The target is a DUF3024 domain-containing protein from Vibrio, possibly a single domain of it. The site combines a stretch of beta strands carrying aromatic side chains with a neighboring patch of positive charge. The binder is a nanobody.

Target sequence: MISELEWRRITKRAEELCHYRNESVPVAQGKACFDFGETHVVFSKAVFSVDSMHCSHMYDVAKLIFYKDKREWRLFVRRLSTNNEQPEWKPHTSTPRSQDPIQLIELIEKDKEECIWV

Starting nanobody: EVKLVESGGGLVQPGGSLRLSCAASGFTFSINEMGWYRQTPGKQRDLVADIDDDGNTYYGDSVKGRFTISRDNTKNTVYLQMNSLKPEDTAVYYCAAFNYNSDGEAYWGQGTQVTVSS

The two are predicted to dock like this:
Amino acid sequence: MISELEWRRITKRAEELCHYRNESVPVAQGKACFDFGETHVVFSKAVFSVDSMHCSHMYDVAKLIFYKDKREWRLFVRRLSTNNEQPEWKPHTSTPRSQDPIQLIELIEKDKEECIWV
Amino acid sequence: EVKLVESGGGLVQPGGSLRLSCAASGFTFSINEMGWYRQTPGKQRDLVADIDDDGNTYYGDSVKGRFTISRDNTKNTVYLQMNSLKPEDTAVYYCAAFNYNSDGEAYWGQGTQVTVSS
Repeated sequence: MISELEWRRITKRAEELCHYRNESVPVAQGKACFDFGETHVVFSKAVFSVDSMHCSHMYDVAKLIFYKDKREWRLFVRRLSTNNEQPEWKPHTSTPRSQDPIQLIELIEKDKEECIWV
Repeated sequence: EVKLVESGGGLVQPGGSLRLSCAASGFTFSINEMGWYRQTPGKQRDLVADIDDDGNTYYGDSVKGRFTISRDNTKNTVYLQMNSLKPEDTAVYYCAAFNYNSDGEAYWGQGTQVTVSS
């Protein structure tokens, strides 16, 4: 299981990612945020209205899931179809799994393949 | 209702071969990944191999090059060809199925015994 100490490391790193991105990327491209549950972390973009005071829509971009039976983390990227009927999660192409969730968060931040924050 | 049924286990001499099969039935959702895990008494289940619905495979280090996983998506069936078997391969082999959109939930078969002994 994921310890409270490991969870603190994960959430702190996710907060740092969002903070750094939001200081580096214009608001018009959406603000980075995240949420988490018992076994997952989801990263999203918040798109704001023209007044910049209210979020008009949230787009999930990446998800980390801990599979306890496998004792590993998996990284998924969201693919939005042209019809947008259902969210479609696909494994990250080059790095779909890791024993270290911090490595995966760093990969989300760097987004070298430009497939996450698009 | 949801069932994973393994077959093909048994007793074999070192250097021999076995082919395991696992049929999945009763699922009302897509099975994104199927795989094989093995467990010896007193140890945690270890990954042997997995395969996703796009045909991408992953192998545990101790079986890479000797075992081959394959999948028939039309039958929701996964196969494990085990060659060059060693006494260390003796274990209960479990079939598993995963849905990427669940919160890390895995579905397991009852297991099939593989024994490698002269």

All structures and changes in binding described here are computed from modelled complexes rather than measured. Residues are numbered sequentially along each chain, not by an antibody scheme.

In the starting design, the binder's Glu33 (CDR1) and Asp50 (CDR2) face the target's basic patch of Lys70, Arg74 and Arg97. In CDR3, Phe98 rests against target Tyr67 and Lys70, and Tyr100 against target Phe76 and Pro91. This design is the first running best, and each variant is made from and compared with the running best of the moment.

Variant 1 has serine in place of Asp50, which forms salt bridges with all three residues of the basic patch, and glutamate in place of Gly104, which grazes target Ile65 and Tyr67 from CDR3. It is expected to be a much weaker binder. No reliable complex emerges, but lost charge pairing and crowding at position 104 are both plausible causes.

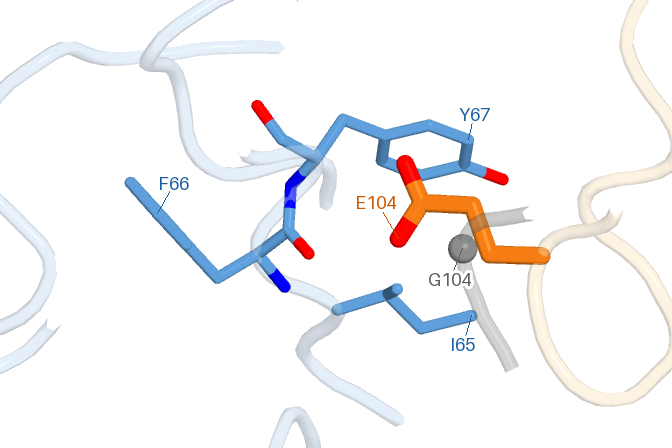
Glutamate (orange) in place of Gly104 (gray), laid onto the earlier pose, with target Ile65, Phe66 and Tyr67 in blue. Dashes in these pictures mark polar contacts in a single prediction; the discussion ignores those that don't recur across predictions.

Variant 2 puts tyrosine in place of Ser102, histidine in place of Asp103 and asparagine in place of Ala106, all in CDR3. Only Asp103 has even light contact, with target Thr39, His40 and Ile65. The result is a large predicted loss. With no trustworthy pose, contacts cannot explain it, though the loop's shape may have changed.

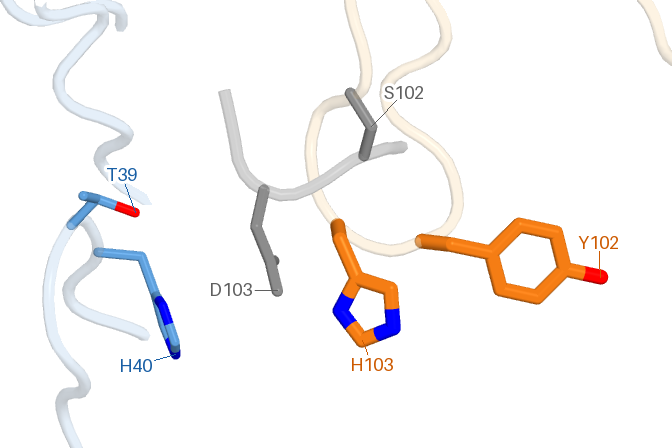
Histidine in place of Asp103 and tyrosine in place of Ser102, with target Thr39 and His40.

Variant 3 carries glycine in place of Asp103 and alanine in place of Gly104, neighbors that both brush target Ile65. The pair is computed to be strongly unfavorable, and the binder's placement is uncertain. Glycine allows backbone angles that other residues resist, so shifting it by one position could distort the loop.

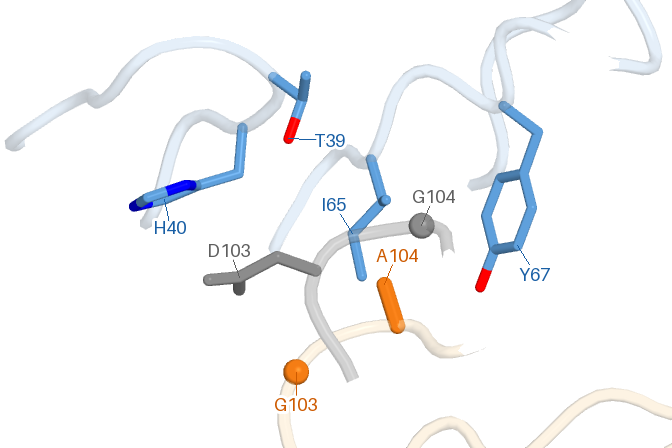
Glycine in place of Asp103 and alanine in place of Gly104, with target Thr39, His40, Ile65 and Tyr67.

Variant 4 has proline in place of Glu33, glutamate in place of Asp50 and lysine in place of the lightly engaged Asp103. Glu33 and Asp50 both pair with target Lys70 and Arg74. A weaker binder is expected, and no dependable pose is found. Removing two acids and adding a base probably suits this positive site poorly.

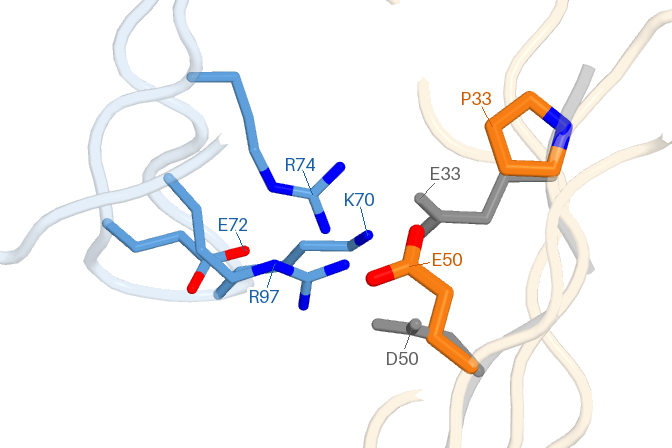
Proline in place of Glu33 and glutamate in place of Asp50, laid onto the earlier pose, with target Lys70, Arg74 and Arg97.

Variant 5 brings arginine in place of Asn99, which skims target Tyr67 from CDR3, and tyrosine in place of Ala106, which has no lasting contact. This is computed to be unfavorable. The new contacts are unresolved, but the target's basic patch might repel the arginine.

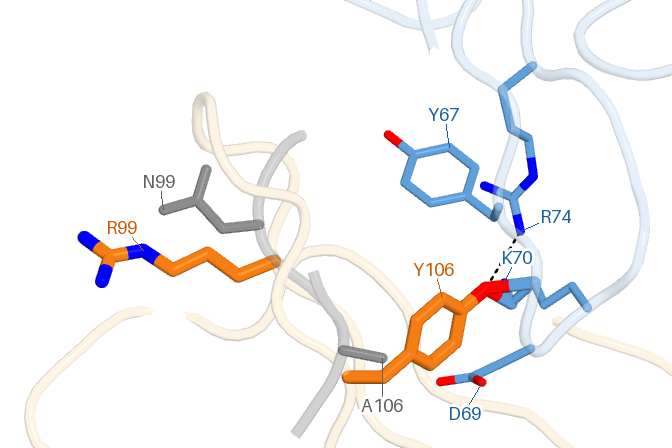
Arginine in place of Asn99 and tyrosine in place of Ala106, with target Tyr67, Asp69, Lys70 and Arg74.

Variant 6 sets leucine in place of Glu33, the partner of target Lys70 and Arg74, and proline in place of Asn99, beside target Tyr67. The predicted loss is large, with no settled pose. Leucine cannot form salt bridges and proline restricts the backbone, so either could be responsible.

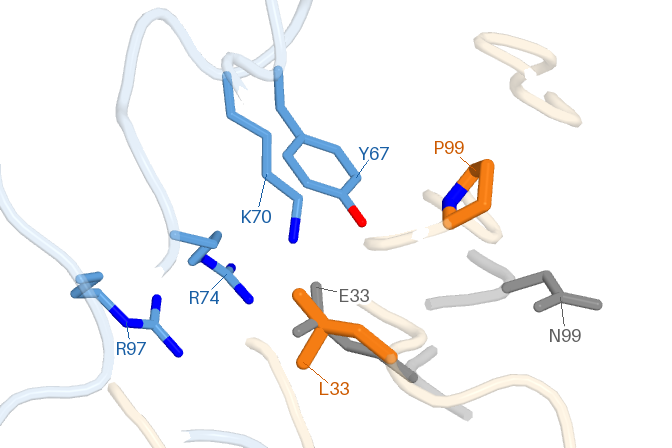
Leucine in place of Glu33 and proline in place of Asn99, laid onto the earlier pose, with target Tyr67, Lys70 and Arg74.

Variant 7 has glutamate in place of Tyr58, a CDR2 residue lying against target Arg97, and phenylalanine in place of Asp103, near target His40. It is expected to be a stronger binder and becomes the running best. Glu58 forms salt bridges with target Arg74 and Arg97, though it sits near the like-charged target Glu72, and the binder's Asp50 loses those same bridges. Phe103 packs against target His40, and Ser102 gains a backbone hydrogen bond to target Lys63. Since the salt bridges mostly change hands, the closer fit of CDR3 may matter more, but neither mutation is tested alone.

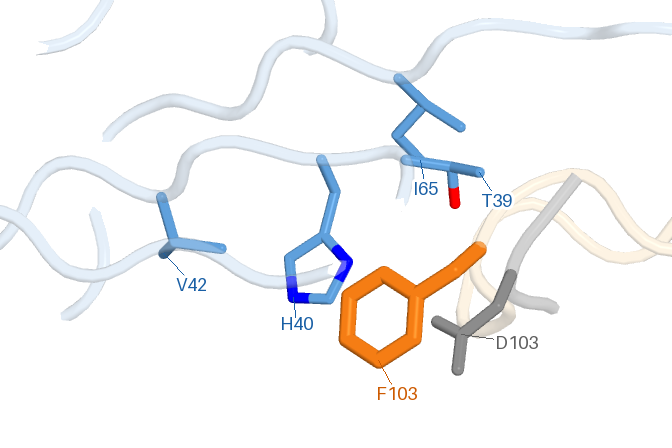
Phenylalanine in place of Asp103, with target Thr39, His40, Val42 and Ile65.

Variant 8 puts tryptophan in place of Phe98, asparagine in place of Phe103 and threonine in place of Ala106. On the target, Phe98 meets Tyr67 and Lys70, Phe103 meets His40, and Ala106 now just reaches Asp69. The outcome is a predicted gain, and all three carry forward. Trp98 and Asn103 keep their predecessors' packing partners, Asn103 adds a backbone hydrogen bond to target Thr39, and Thr106 hydrogen-bonds to target Asp69. These additions may outweigh the loss of Tyr37's hydrogen bond to target Lys70 and Glu58's bridge to target Arg74. Glu58 also no longer lies close to target Glu72.

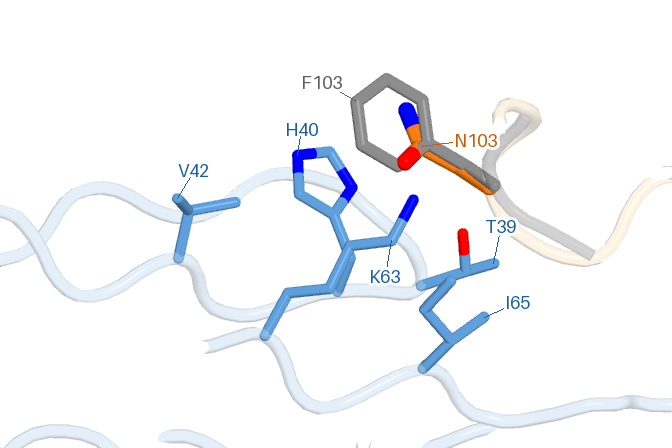
Asparagine in place of Phe103, with target Thr39, His40 and Val42.

Variant 9 combines glutamate in place of Asp50, glutamate in place of Trp98 and leucine in place of Tyr100. Asp50 and Trp98 both engage target Lys70, while Tyr100 covers target Phe76 and Pro91 and has a backbone hydrogen bond to target Lys63. The set is computed to be highly unfavorable, and no credible pose results. Leucine may be a poor substitute for a flat ring, or the longer acid at position 50 may fit badly.

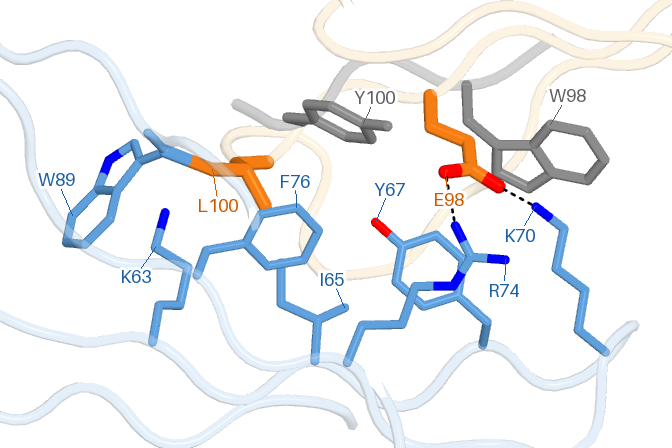
Leucine in place of Tyr100 and glutamate in place of Trp98, with target Lys63, Tyr67, Lys70 and Phe76.

Variant 10 has tyrosine in place of Glu33, glutamine in place of Ser102 and lysine in place of Thr106. The old residues make polar contacts with the target's basic patch, Lys63 and Asp69, respectively. A much weaker binder is expected. The pose is uncertain, but losing an acid and gaining a lysine near the basic patch is a likely cost.

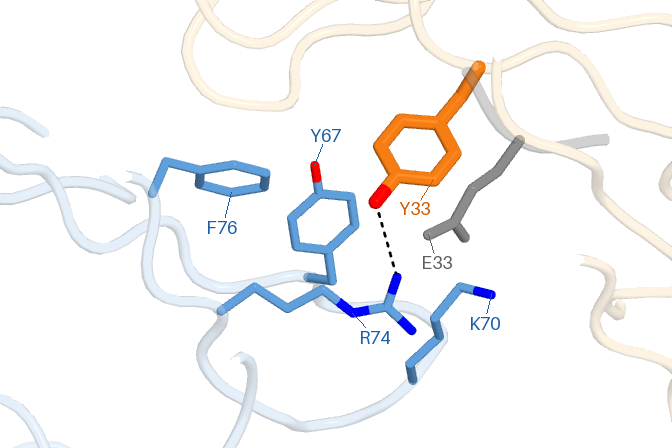
Tyrosine in place of Glu33, with target Tyr67, Lys70, Arg74 and Phe76.

Variant 11 introduces threonine in place of Asn101, which lightly touches target Lys63 and Trp89 from CDR3, and tyrosine in place of Gly104, beside target Ile65 and Tyr67. A large predicted loss follows, without a reliable structure. Such faint original contacts do not explain it, which hints that loop shape matters.

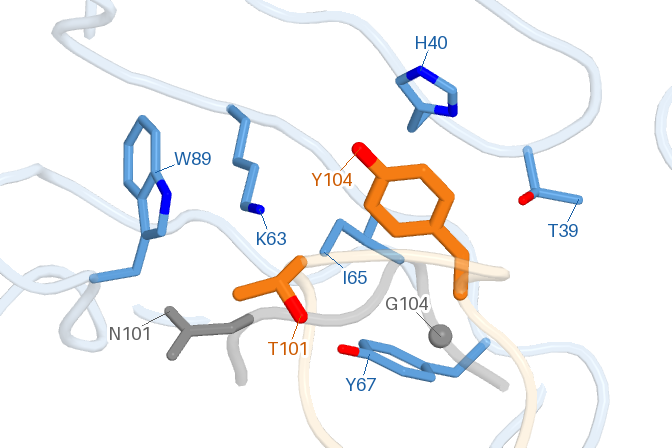
Threonine in place of Asn101 and tyrosine in place of Gly104, with target Lys63, Ile65, Tyr67 and Trp89.

Variant 12 has tyrosine in place of Glu58, glutamate in place of Trp98 and phenylalanine in place of Asn103. Glu58 by now only grazes target Arg97, Trp98 lies on target Tyr67 and Lys70, and Asn103 meets target Thr39 and His40. The combination is computed to be favorable and becomes the running best. Glu98 still packs against target Tyr67 and adds salt bridges to target Lys70 and Arg74. Tyr58 rests on target Arg97 again, and Phe103 keeps the backbone bond while covering target His40 and Val42. Glu33 gains a bridge to target Arg97, although Asp50 loses its bridge and Thr106 its hydrogen bond. Better charge matching and broader packing probably both help. Glu98 also appears in variant 9, so that predicted loss likely reflects the residues accompanying it.

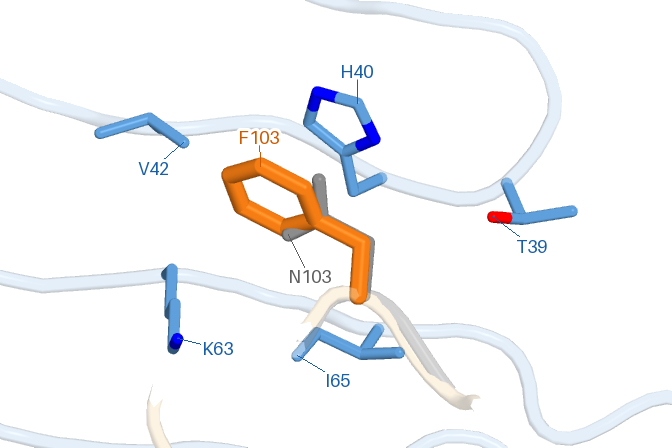
Phenylalanine in place of Asn103, with target Thr39, His40 and Val42.

Variant 13 puts leucine in place of Asp52, a CDR2 residue without a steady partner, and aspartate in place of Glu98, which contacts target Tyr67, Lys70 and Arg74. It is expected to be a stronger binder, and both mutations are kept. Leu52 only brushes target Pro91 and Arg97, while Asp98 retains just the bridge to target Lys70. Thr106 now packs against that lysine, and the binder's Asp53 and Asp54 lose bridges to target Lys90. These contacts do not readily explain the predicted gain.

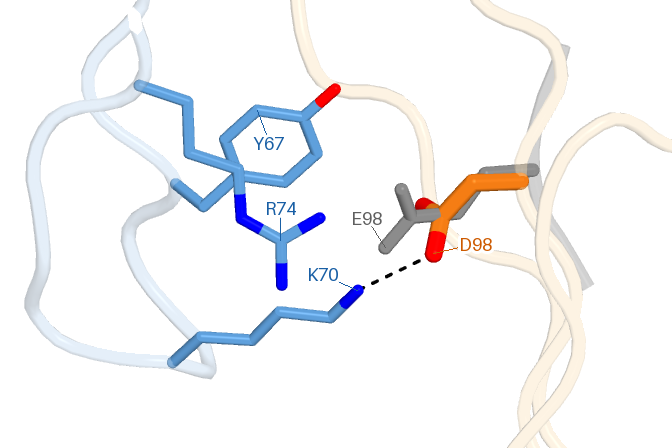
Aspartate in place of Glu98, with target Tyr67, Lys70 and Arg74.

Variant 14 carries phenylalanine in place of Tyr100, leucine in place of Phe103 and tyrosine in place of Gly104. On the target, Tyr100 engages Lys63, Phe76 and Pro91, Phe103 meets His40, and Gly104 skims Ile65 and Tyr67. The result is a predicted loss. Phe100 keeps similar packing, but Tyr104 now covers target His40 and Ile65, and Leu103 moves to target Ile65, Phe76 and Trp89. Both backbone hydrogen bonds to target Lys63 disappear, suggesting a loop rearrangement that the extra packing cannot repay.

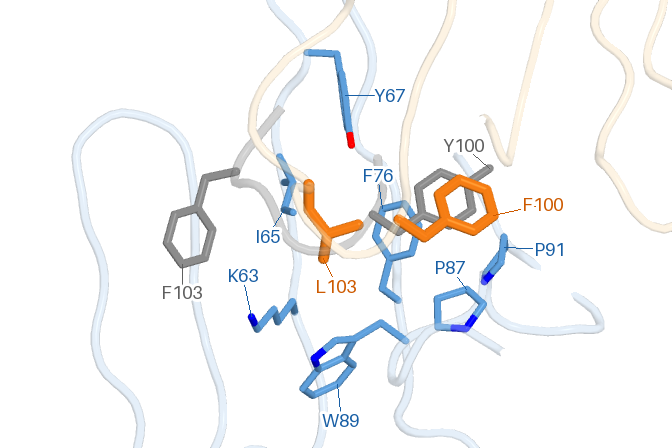
Phenylalanine in place of Tyr100 and leucine in place of Phe103, with target Lys63, Ile65, Phe76, Trp89 and Pro91.

Variant 15 has tryptophan in place of Ser102, whose backbone bonds to target Lys63, and phenylalanine in place of Gly104, next to target Ile65 and Tyr67. This is computed to be unfavorable. Phe104 packs against target Lys63, Ile65 and Phe76, while Trp102 scarcely reaches target Gln86. Both backbone bonds to target Lys63 are again lost, as is Phe103's packing, so added bulk seems to displace the loop.

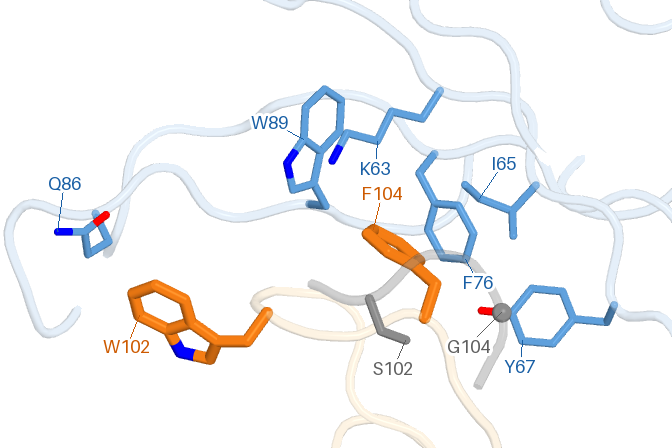
Tryptophan in place of Ser102 and phenylalanine in place of Gly104, with target Lys63, Ile65, Phe76 and Gln86.

Variant 16 sets leucine in place of Tyr58, tryptophan in place of Tyr100 and glutamine in place of Asn101. Tyr58 spans target Pro96 and Arg97, Tyr100 covers target Phe76 and Pro91, and Asn101 grazes target Lys63 and Trp89. A weaker binder is expected. Trp100 adds packing against target Lys90, and Gln101 hydrogen-bonds to the backbone of target Trp89. However, Leu58 gives up target Pro96, and the bridges from Glu33 to target Arg97 and from Asp50 to target Arg74 vanish. Losses around the basic patch may outweigh the new contacts.

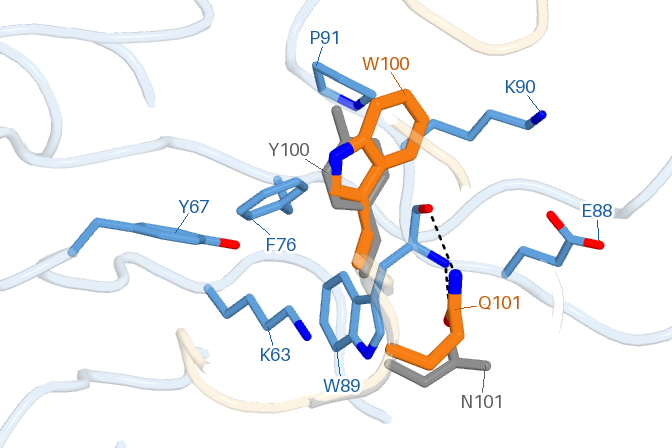
Tryptophan in place of Tyr100 and glutamine in place of Asn101, with target Phe76, Trp89, Lys90 and Pro91.

Variant 17 brings isoleucine in place of Tyr58, serine in place of Asp98 and glutamate in place of Ser102. Their target partners are Pro96 and Arg97 for the first, Lys70 for the second and Lys63 for the third. The predicted loss is large, and the pose is unresolved. Removing both a salt bridge and a ring from around the basic patch could account for it.

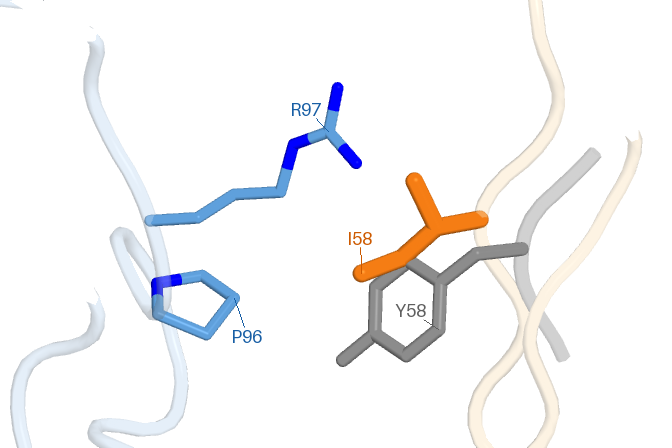
Isoleucine in place of Tyr58, with target Pro96 and Arg97.

Variant 18 has glutamine in place of Glu33, glutamate in place of Tyr58 and isoleucine in place of Gly104. Glu33 bridges the whole basic patch, Tyr58 lies on target Pro96 and Arg97, and Gly104 brushes target Ile65 and Tyr67. The trio is computed to be strongly unfavorable, with no reliable pose. Because Glu58 is tolerated in variant 7, the neutralized position 33 and the branched side chain at 104 are the likelier causes.

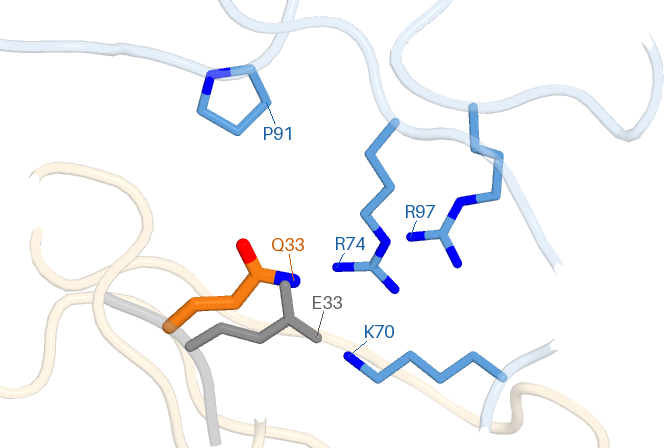
Glutamine in place of Glu33, with target Lys70, Arg74 and Arg97.

The best design overall is variant 13, which is expected to be a much stronger binder than the start. It has leucine in place of Asp52, aspartate in place of Phe98, phenylalanine in place of Asp103 and threonine in place of Ala106.

Its sequence: EVKLVESGGGLVQPGGSLRLSCAASGFTFSINEMGWYRQTPGKQRDLVADILDDGNTYYGDSVKGRFTISRDNTKNTVYLQMNSLKPEDTAVYYCAADNYNSFGETYWGQGTQVTVSS

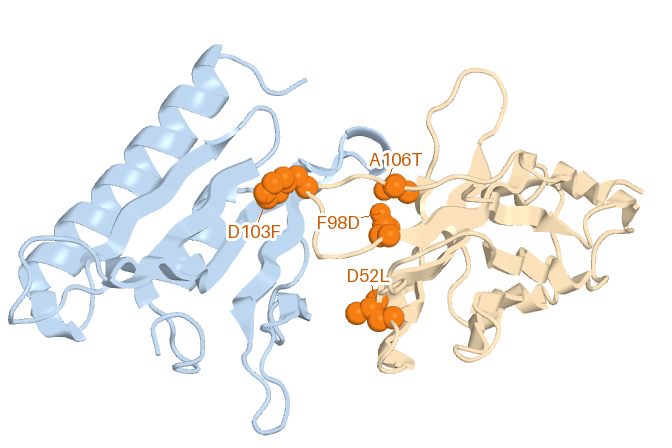
The whole final complex, with the target pale blue, the binder pale orange and side chains that differ from the start as orange spheres.

The predictions favor a binder that meets target Lys70, Arg74 and Arg97 with acids: glutamate at 33, aspartate at 50, and aspartate or glutamate at 98. Around these, they favor rings, with Tyr58 on target Pro96 and Arg97, Tyr100 on target Phe76 and Pro91, and Phe103 on target His40, although Glu58 and Asn103 are also accommodated. The framework contributes too, through Tyr37 on target Lys70, Gln44, Arg45 and Asp46 at target Arg71, and Trp108 at target Asp69.

In CDR3, the predictions favor keeping Ser102 and Gly104 small, apparently so that the loop's backbone can bond to target Lys63. They disfavor bulk there, removal of the acid at 33 and added positive charge near the site. Since every variant changes several residues together, these preferences are patterns across variants rather than proven effects of single mutations.